# Substitution analysis of an antibody Fv designed against the IFC-2 LTD domain

The target is the LTD domain of intermediate filament protein ifc-2 from Caenorhabditis elegans.

Target sequence: SGRHFHSWYLGTISINQVTPSYIELKNICKIRRVDVGGFRIEQSVNGQVLGSAQINVPLILDPQEVVRFNHRHGKYLGQFFMDVDAFDNSTVARTSMYNYTEPHEERAWFVYLD

Starting Fv, with heavy (HC) and light (LC) chains each numbered sequentially: VH: EVQLVESGGGLVQPGRSLRLSCTASGFTFDDYWMSWVRQAPGKGLEWVAEIQDKESAGHTEYAESVKGRFTISRDDSKSIVYLQMNSLRTEDTALYYCTRQEVSVDKYTGLTYYYLDVWGKGTTVTVSS VL: DIQMTQSPSSVSASVGDRVTITCRASQSVRNFLNWYQQKPGKAPKLLIYAASKLQSGVPSRFSGSGSGTDFTLTISSLQPEDFASYFCQQGLNTPLTFGGGTKVEME

Modelled complex:
């Protein structure tokens, strides 16, 4: 089994899972389609941002849809630098999402718990 | 030539254990995700488990039907994928295929998608009293 | 989980026929839909990935189309080696799920 985690979201888009290979976004709404274009994802360790990527195209998530953004050796949109399985218990690793209109207000986050 | 060769199948009683092996050759094994897919006699295909590449620390996922009973693992030094199957049930009876899982990114959206581009010939597991 | 439904379950056809197989997903899989061929007693073989991209070494008589929930595999002129079962599979999310298959058999 994996490590324990805690996640939070303010609207309808959650960060559903974070692994060394991908970040999952989920539209938790059962009826509405949501455009996540322009949303920014950051990864930080102990409060220091190590990586950031933005969804640079219109991207509509259907109700309950789950999609993955994967890290592969420098070839893909946005590089996620966090290897959460390599961090020790003294390290606070956080993945955060911001919408384009309010770029300083976290709209969702995912944190591994000790 | 890219090859996957499964072994370890056999006849076992319900509740027993069996370990399948899959030996890979002809490609850089460390860089690929690997999966097991099974096919019950006269039935369709069911994805069972996956294990990610070395860069992803071998992260695993399982079909709900086998979660807690089956364990996928890999030995990158030997280019072998294993499937440890515990608490076997009659419904686990199937031909088990080892597969190489491609992980690709859609250039427009950046979204990840998967396909199974190389298959072994399979090894048969029969669970029967 | 995303359910995949194929139709028809079987089709009888002759060499030279155009054969069309359909696959429907219970929710959108975008264009992340793959097709496999399985001959009797053999392992599946990838034919098409990402709805319409032909795998290396697959004859051009095979083509795929569709997006969202509805997909089609077409064999433009059936050859003797094409009598087999065909499976679709969504590649968007785990668990990776397959259609129930379509058997193409000689009339």
């Amino acid at each position: 089994s994996g490590r324990h985690f805690h996640s939070w979201y303010l609207g309808t888009i959650s960060i559903n899972q974070v692994t060394p290979s991908y970040i999952e976004l989920k539209n938790i709404c059962k009826i509405r389609r949501v455009d996540v274009g322009g949303f920014r994802i950051e990864q930080s360790v102990n409060g220091q941002v190590l990586g950031s990527a933005q969804i640079n195209v219109p991207l509509i998530l259907d109700p309950q849809e789950v999609v993955r953004f994967n890290h592969r050796h420098g070839k893909y949109l946005g590089q996620f630098f966090m290897d959460v399985d390599a961090f020790d218990n003294s390290t606070v690793a956080r993945t955060s999402m911001y919408n384009y209109t309010e770029p300083h207000e976290e709209r969702a986050w995912f944190v591994y718990l000790d | 030539e890219v090859q996957l060769v499964e072994s370890g199948g056999g006849l076992v009683q319900p509740g027993r254990s069996l370990r399948l092996s899959c030996t890979a050759s002809g490609f850089t094994f460390d860089d690929y995700w690997m999966s097991w897919v099974r096919q019950a006699p006269g039935k369709g295909l069911e994805w069972v488990a996956e294990i990610q590449d070395k860069e992803s620390a071998g992260h695993t996922e399982y079909a709900e039907s086998v979660k807690g009973r089956f364990t996928i693992s890999r030995d990158d030094s030997k280019s072998i994928v294993y499937l440890q199957m515990n608490s076997l049930r009659t419904e686990d009876t199937a031909l088990y295929y080892c597969t190489r899982q491609e992980v690709s990114v859609d250039k427009y959206t950046g979204l990840t998608y998967y396909y199974l581009d190389v298959w072994g010939k399979g090894t048969t597991v029969t669970v029967s009293s | 989980d995303i359910q995949m439904t194929q139709s028809p379950s079987s089709v009888s056809a002759s060499v030279g026929d155009r054969v069309t197989i359909t696959c429907r997903a219970s929710q959108s899989v975008r264009n992340f839909l793959n097709w496999y061929q399985q001959k009797p007693g053999k392992a599946p073989k990838l034919l098409i990935y990402a709805a319409s991209k032909l795998q290396s070494g697959v004859p051009s008589r095979f083509s795929g189309s569709g997006s969202g929930t509805d997909f089609t595999l077409t064999i433009s002129s059936l050859q003797p080696e094409d009598f087999a079962s065909y499976f679709c599979q969504q590649g968007l999310n785990t668990p990776l799920t397959f259609g129930g298959g379509t058997k193409v058999e000689m009339e």

All structures and binding changes described here are computational predictions, not experimental observations.

## Step 1

Consider HC serine 56 to asparagine, lysine 107 to glutamate and threonine 109 to serine, together with LC leucine 92 to lysine. The set is predicted to help binding and becomes the working design.

In CDR-L3, LC Leu92 only grazes the target, whereas lysine forms a salt bridge with target Glu65 and a hydrogen bond to the Val66 backbone. In CDR-H2, HC Asn56 replaces a marginal contact with hydrogen bonds to target Thr19 and Ser21. In CDR-H3, HC Glu107 gains a backbone hydrogen bond to target Tyr76, while HC Ser109 loosens the packing against target Leu59. The new polar contacts plausibly explain the gain, but this step cannot separate their contributions.

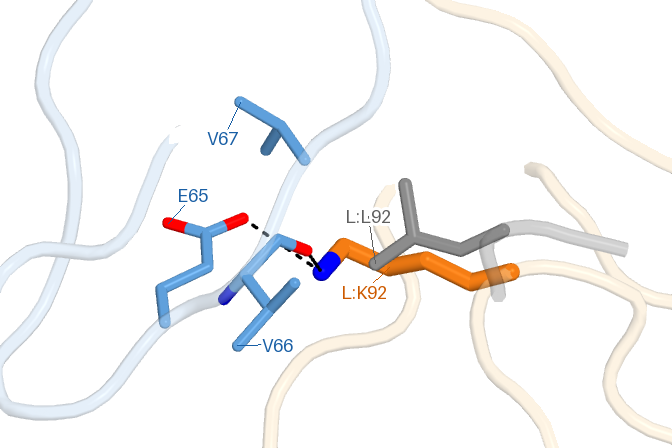
LC leucine 92 to lysine, with the old side chain in gray, the new one in orange, and target Glu65, Val66 and Val67 in blue. Each close-up shows one of several predicted models, with close polar atoms joined by dashes; only those that persist from model to model count as bonds in the text.

## Step 2

Where HC asparagine 56 to leucine, tyrosine 108 to tryptophan, serine 109 to leucine and glycine 110 to isoleucine are introduced, predicted affinity falls steeply. The working design is unchanged.

HC Gly110 makes a main-chain hydrogen bond with target Asn70; isoleucine instead lies against target Ile55, Phe69 and Gln79, and the pose shifts. HC Leu56 trades hydrogen bonds for packing, and HC Trp108 largely loses target Val57, although HC Leu109 meets target Leu59. A branched side chain may distort the loop where glycine fits, but no single substitution can be blamed.

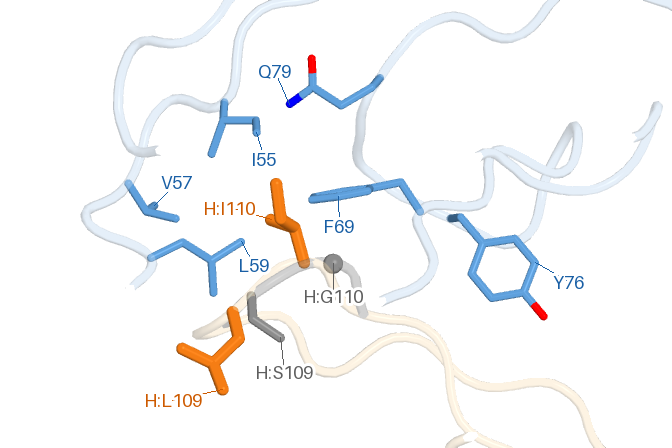
HC glycine 110 to isoleucine and serine 109 to leucine, with target Ile55, Leu59, Phe69 and Gln79.

## Step 3

What HC tryptophan 33 to glutamate, histidine 59 to serine, glutamate 107 to tyrosine and tyrosine 108 to methionine produce is essentially unaltered predicted binding. None is retained.

In CDR-H1, HC Glu33 exchanges packing on target Tyr22 for a salt bridge with Arg72. HC Ser59 contacts target Pro20 rather than Ser1. HC Tyr107 adds packing against target Tyr76, and HC Met108 leaves target Val57 for a backbone hydrogen bond to Tyr76. Gains and losses may cancel.

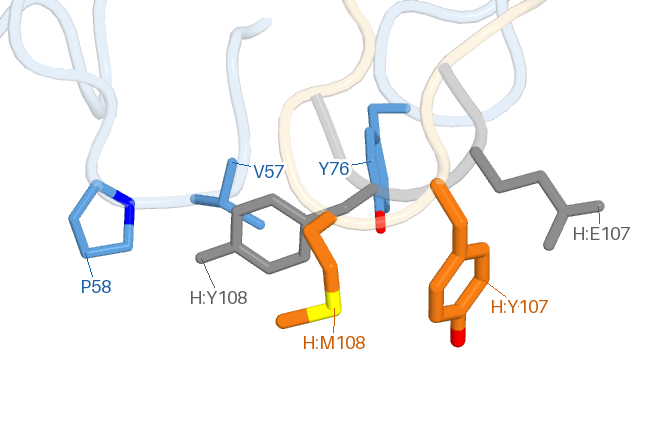
HC tyrosine 108 to methionine and glutamate 107 to tyrosine, with target Val57, Pro58 and Tyr76.

## Step 4

The variant carrying HC asparagine 56 to aspartate and leucine 111 to alanine is predicted to bind more loosely than the working design and is set aside.

HC Leu111, in CDR-H3, covers a hydrophobic patch formed by target Leu59, Val67 and Phe69, which alanine scarcely reaches. In a shifted pose, HC Asp56 exchanges hydrogen bonds to target Thr19 and Ser21 for one to His71 and a salt bridge with Arg72. Uncovering the patch is a likely cost, though it is not tested alone.

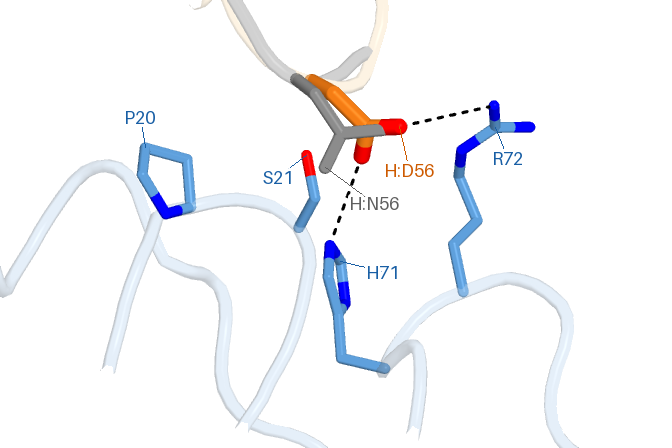
HC asparagine 56 to aspartate near target Ser21, His71 and Arg72, with the old binder superposed on the new pose.

## Step 5

Consider LC arginine 30 to tryptophan, in CDR-L1. It hurts modelled binding and is not kept.

Arginine forms a salt bridge with target Glu65 and a hydrogen bond to the Ile60 backbone. Tryptophan still hydrogen-bonds to target Glu65 and rests against Leu59, but it is uncharged. The added nonpolar contact apparently cannot replace the charge pair and backbone bond.

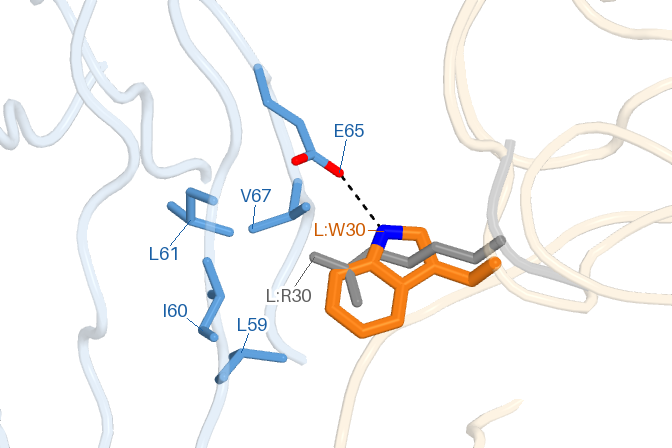
LC arginine 30 to tryptophan, with target Leu59, Ile60 and Glu65.

## Step 6

Where HC serine 109 to tryptophan is introduced, computed affinity is preserved. Serine stays.

The indole turns glancing contacts into packing against target Val57 and Leu59 and a hydrogen bond to the Pro58 backbone. Meanwhile, CDR-H2 loses packing against target Pro20 and Ser1. The site evidently has room for a large side chain without rewarding it.

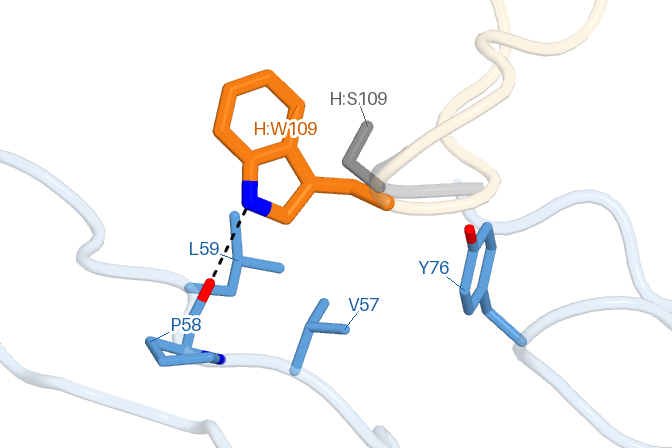
HC serine 109 to tryptophan, with target Val57, Pro58 and Leu59.

## Step 7

What HC glutamate 107 to leucine produces is no appreciable change in predicted binding, and glutamate is retained.

Both residues hydrogen-bond to target Tyr76 through their own backbone. That contact needs no particular side chain, which probably explains why removing the charge matters little.

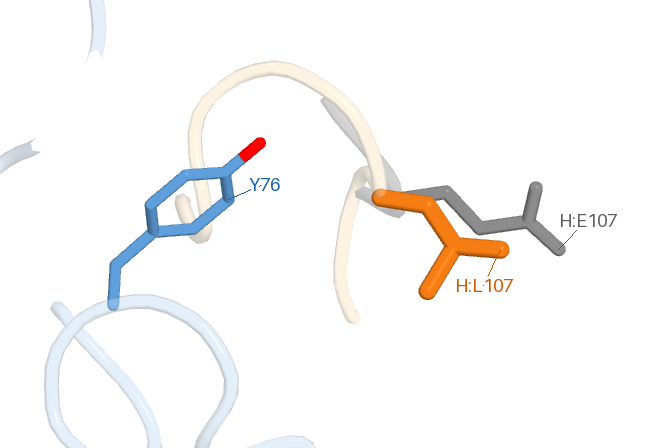
HC glutamate 107 to leucine, beside target Tyr76.

## Step 8

With HC asparagine 56 to serine and leucine 111 to isoleucine, the binder is predicted to be on par with the working design, which stands.

HC Ser56 keeps the hydrogen bond to target Ser21 but not the one to Thr19. HC Ile111 covers target Leu59, Val67 and Phe69 as leucine does, suggesting that the patch accepts either aliphatic shape.

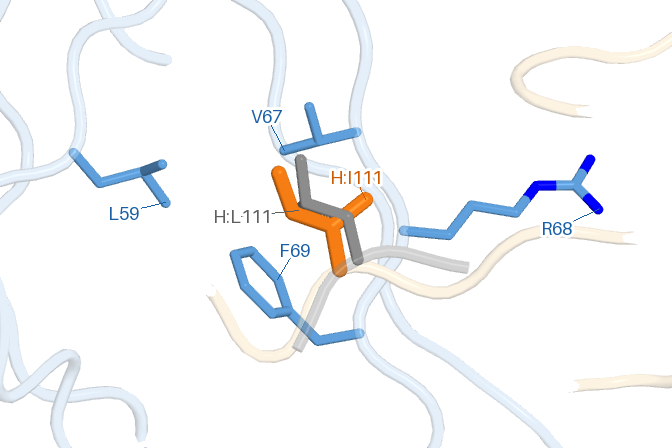
HC leucine 111 to isoleucine, with target Leu59, Val67 and Phe69.

## Step 9

Consider HC asparagine 56 to leucine with histidine 59 to threonine, both in CDR-H2. The pair leaves modelled binding about the same and is not adopted.

HC Leu56 replaces hydrogen bonds with packing against target Pro20, Ser21 and Met82. HC Thr59 loses the histidine's contact with target Ser1 and only brushes Pro20. Nonpolar contact seems able to offset the lost polar interactions in this combination.

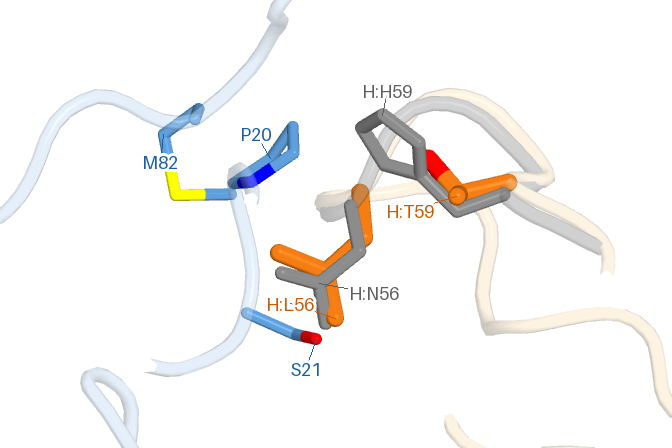
HC asparagine 56 to leucine and histidine 59 to threonine near target Pro20, Ser21 and Met82, with the old binder superposed on the new pose.

## Step 10

Where LC asparagine 93 to methionine is introduced, predicted affinity drops, so asparagine remains.

This CDR-L3 asparagine hydrogen-bonds to the backbone of target Val66, within a strand. Methionine touches the same residue but has no side-chain amide. The exposed strand backbone appears to prefer a polar partner.

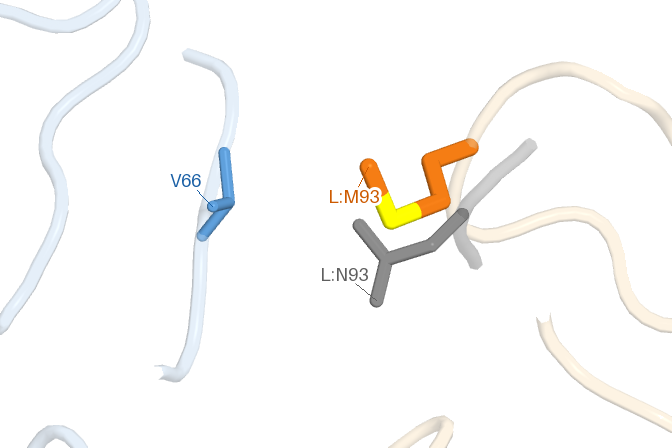
LC asparagine 93 to methionine, beside target Val66.

## Step 11

What HC tyrosine 32 to lysine, glutamate 55 to aspartate, leucine 111 to alanine and threonine 112 to valine produce is much weaker predicted binding. All are discarded.

HC Ala111 again withdraws from the hydrophobic patch. HC Val112 keeps the main-chain pairing with target Arg68 but lacks the hydroxyl that bonds to the Arg68 and Asn70 backbones. HC Asp55 preserves a salt bridge with target Arg72, and neither residue at HC position 32 makes a stable contact. The adjacent CDR-H3 losses are therefore the likeliest cause, although neither is isolated.

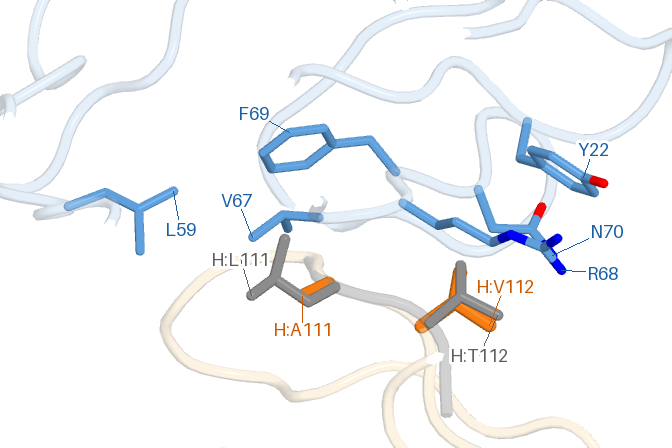
HC threonine 112 to valine and leucine 111 to alanine, with target Leu59, Val67, Arg68, Phe69 and Asn70.

## Step 12

With HC serine 109 to threonine, the binder is expected to match the working design in affinity. Serine is kept.

Restoring the starting residue adds a methyl group and recovers packing against target Leu59, while HC Glu107 loses its bond to target Tyr76. The neutral result suggests that HC Ser109 contributes little to the gain in step 1.

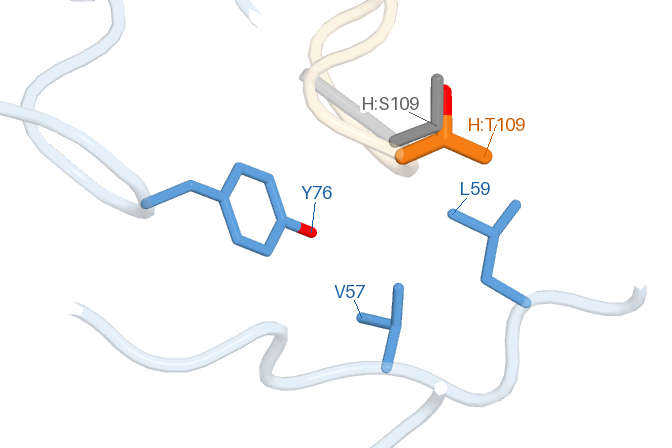
HC serine 109 to threonine, with target Val57, Leu59 and Tyr76.

## Step 13

Consider HC glutamine 52 to leucine with histidine 59 to glutamine. The pair slightly hurts predicted binding and is not carried forward.

In CDR-H2, HC Gln52 hydrogen-bonds to target Tyr22, whereas leucine merely rests against Ser21. HC Gln59 gives up the bond to the target Ser1 backbone and lies against Thr19. Losing these hydrogen bonds may account for the small penalty.

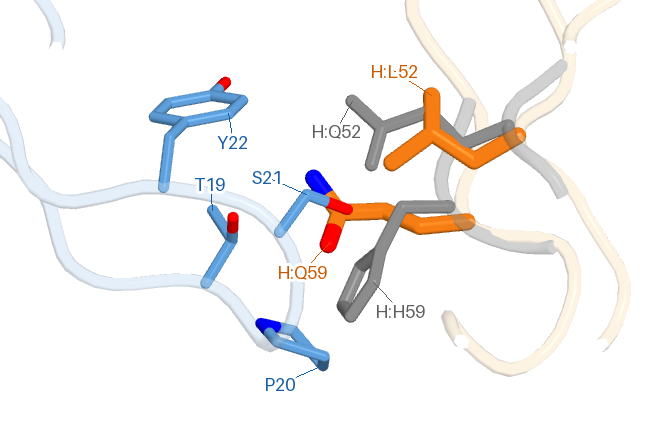
HC histidine 59 to glutamine and glutamine 52 to leucine near target Thr19, Ser21 and Tyr22, with the old binder superposed on the new pose.

## Step 14

Where HC tryptophan 33 to tyrosine and leucine 111 to isoleucine are introduced, computed affinity climbs slightly. Both enter the working design.

HC Ile111 maintains contact with target Leu59, Val67 and Phe69, while HC Tyr33 touches target Tyr22 less than tryptophan does. These local contacts do not explain the gain. Elsewhere, HC Asp53 acquires a salt bridge with target Arg72, but that also occurs in variants that bring no improvement.

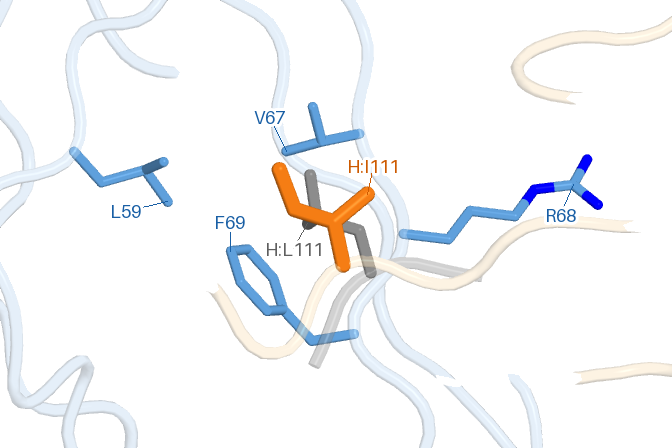
HC leucine 111 to isoleucine, with target Leu59, Val67, Arg68 and Phe69.

## Step 15

What HC asparagine 56 to leucine and glutamate 107 to valine produce is weaker modelled binding. The working design from step 14 stands.

HC Leu56 packs against target Ser21 and His71 but forfeits hydrogen bonds to Thr19 and Ser21. HC Val107 loses faint contacts with target Lys75 and Tyr76. Because HC Leu56 is tolerated in step 9, any cost it carries probably depends on the surrounding sequence, and the valine may also contribute.

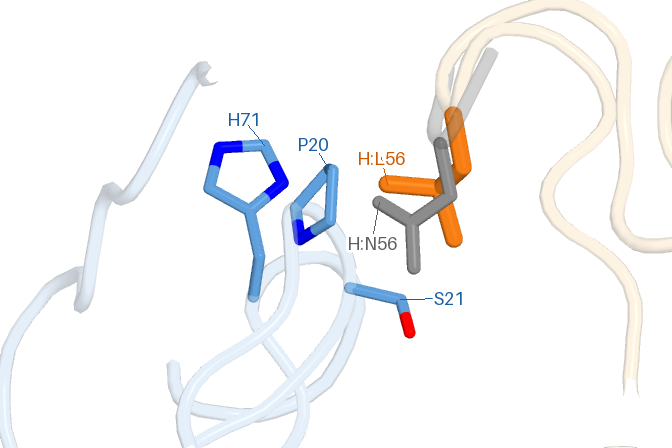
HC asparagine 56 to leucine near target Pro20, Ser21 and His71, with the old binder superposed on the new pose.

## Step 16

The variant carrying HC asparagine 56 to tyrosine is predicted to bind slightly more tightly than the working design and replaces it.

As the pose shifts, the ring settles against target Pro20, Ser21, Arg72 and Ala86, and hydrogen bonds to His71 and Arg72 replace those to Thr19 and Ser21. Tyrosine offers both a broad surface and a polar tip, which seems to suit these loops. Surrendering the asparagine's bonds may keep the gain small.

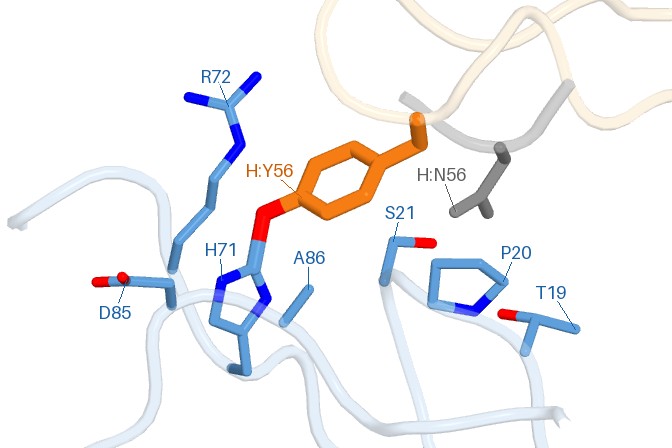
HC asparagine 56 to tyrosine, with target Pro20, Ser21, His71, Arg72 and Ala86.

## Step 17

Consider HC aspartate 53 to tryptophan with serine 109 to phenylalanine. The pair is predicted to hurt binding and is rejected.

In CDR-H2, HC Trp53 lies against target Arg72 and His73 but cannot form the aspartate's salt bridge with Arg72. HC Phe109 contacts target Leu59, as serine already does in this pose. Since HC position 109 tolerates tryptophan in step 6, the lost charge pair is the more probable cause.

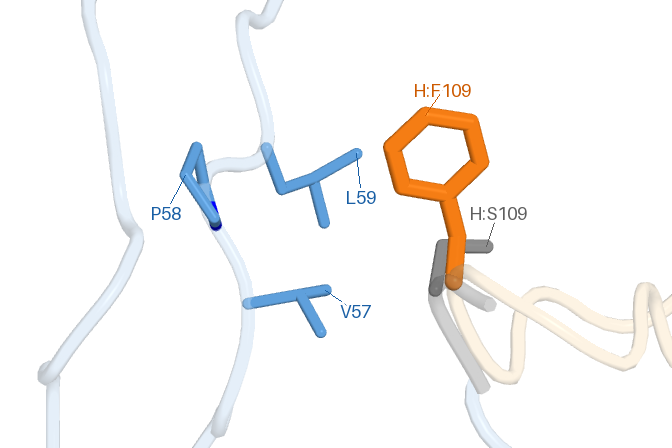
HC serine 109 to phenylalanine, with target Val57, Pro58 and Leu59.

## Step 18

Where LC lysine 92 to leucine is introduced, predicted affinity declines. Lysine is retained.

The reversion removes the salt bridge with target Glu65 and the hydrogen bond to the Val66 backbone, leaving only slight contact. It isolates one substitution from step 1 and supports the inference that a positive, hydrogen-bonding side chain is valuable here.

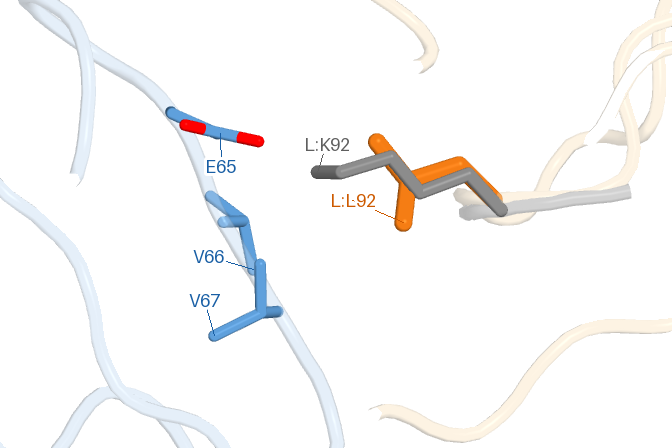
LC lysine 92 to leucine, with target Glu65, Val66 and Val67.

## Step 19

What HC glutamate 55 to phenylalanine produces is weaker computed binding, and the working design is unchanged.

Both side chains at this CDR-H2 position lie against target Arg72, but only glutamate forms a salt bridge. The pose also shifts, and HC Tyr56 loses its bond to target His71 and its packing on Ala86. As in step 17, an aromatic ring appears to be a poor replacement for an acid paired with this arginine.

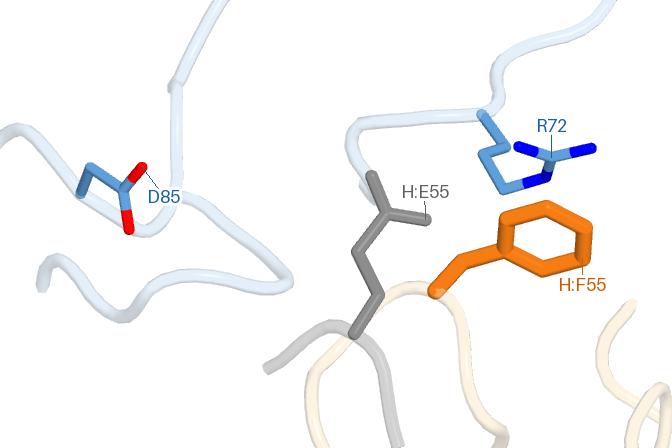
HC glutamate 55 to phenylalanine, with target Arg72 and Asp85.

## Final design and target preferences

The best design is the one reached in step 16: VH: EVQLVESGGGLVQPGRSLRLSCTASGFTFDDYYMSWVRQAPGKGLEWVAEIQDKEYAGHTEYAESVKGRFTISRDDSKSIVYLQMNSLRTEDTALYYCTRQEVSVDEYSGITYYYLDVWGKGTTVTVSS VL: DIQMTQSPSSVSASVGDRVTITCRASQSVRNFLNWYQQKPGKAPKLLIYAASKLQSGVPSRFSGSGSGTDFTLTISSLQPEDFASYFCQQGKNTPLTFGGGTKVEME

It differs from the start by HC Tyr33, Tyr56, Glu107, Ser109 and Ile111 and LC Lys92, and is predicted to bind far better.

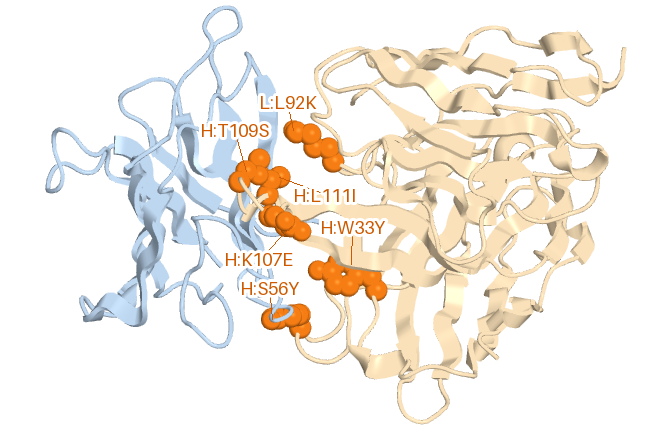
The final complex, with the target in pale blue, the binder in pale orange and side chains that differ from the start as orange spheres.

The predictions favor a binder that grips the target strand from Glu65 to Asn70. Leucine or isoleucine at HC position 111 covers target Leu59, Val67 and Phe69, while HC Thr112 and LC Asn93 supply polar groups to the strand's backbone. HC Glu61, HC Tyr114 and LC Thr94 engage target Arg68, although their importance is untested.

On either side, the predictions favor complementary charge: LC Arg30 and Lys92 for target Glu65, and HC Glu55 and probably Asp53 for target Arg72. Tyrosine is modestly preferred at HC position 56, and a hydrogen-bonding residue may help at HC position 52. HC positions 107 and 109 accept varied side chains without evident benefit.

The changes to avoid are those that exchange these salt bridges or strand hydrogen bonds for hydrophobic bulk. HC Ile110, Ala111 and Val112 also appear only in variants predicted to bind more weakly, though always alongside other substitutions.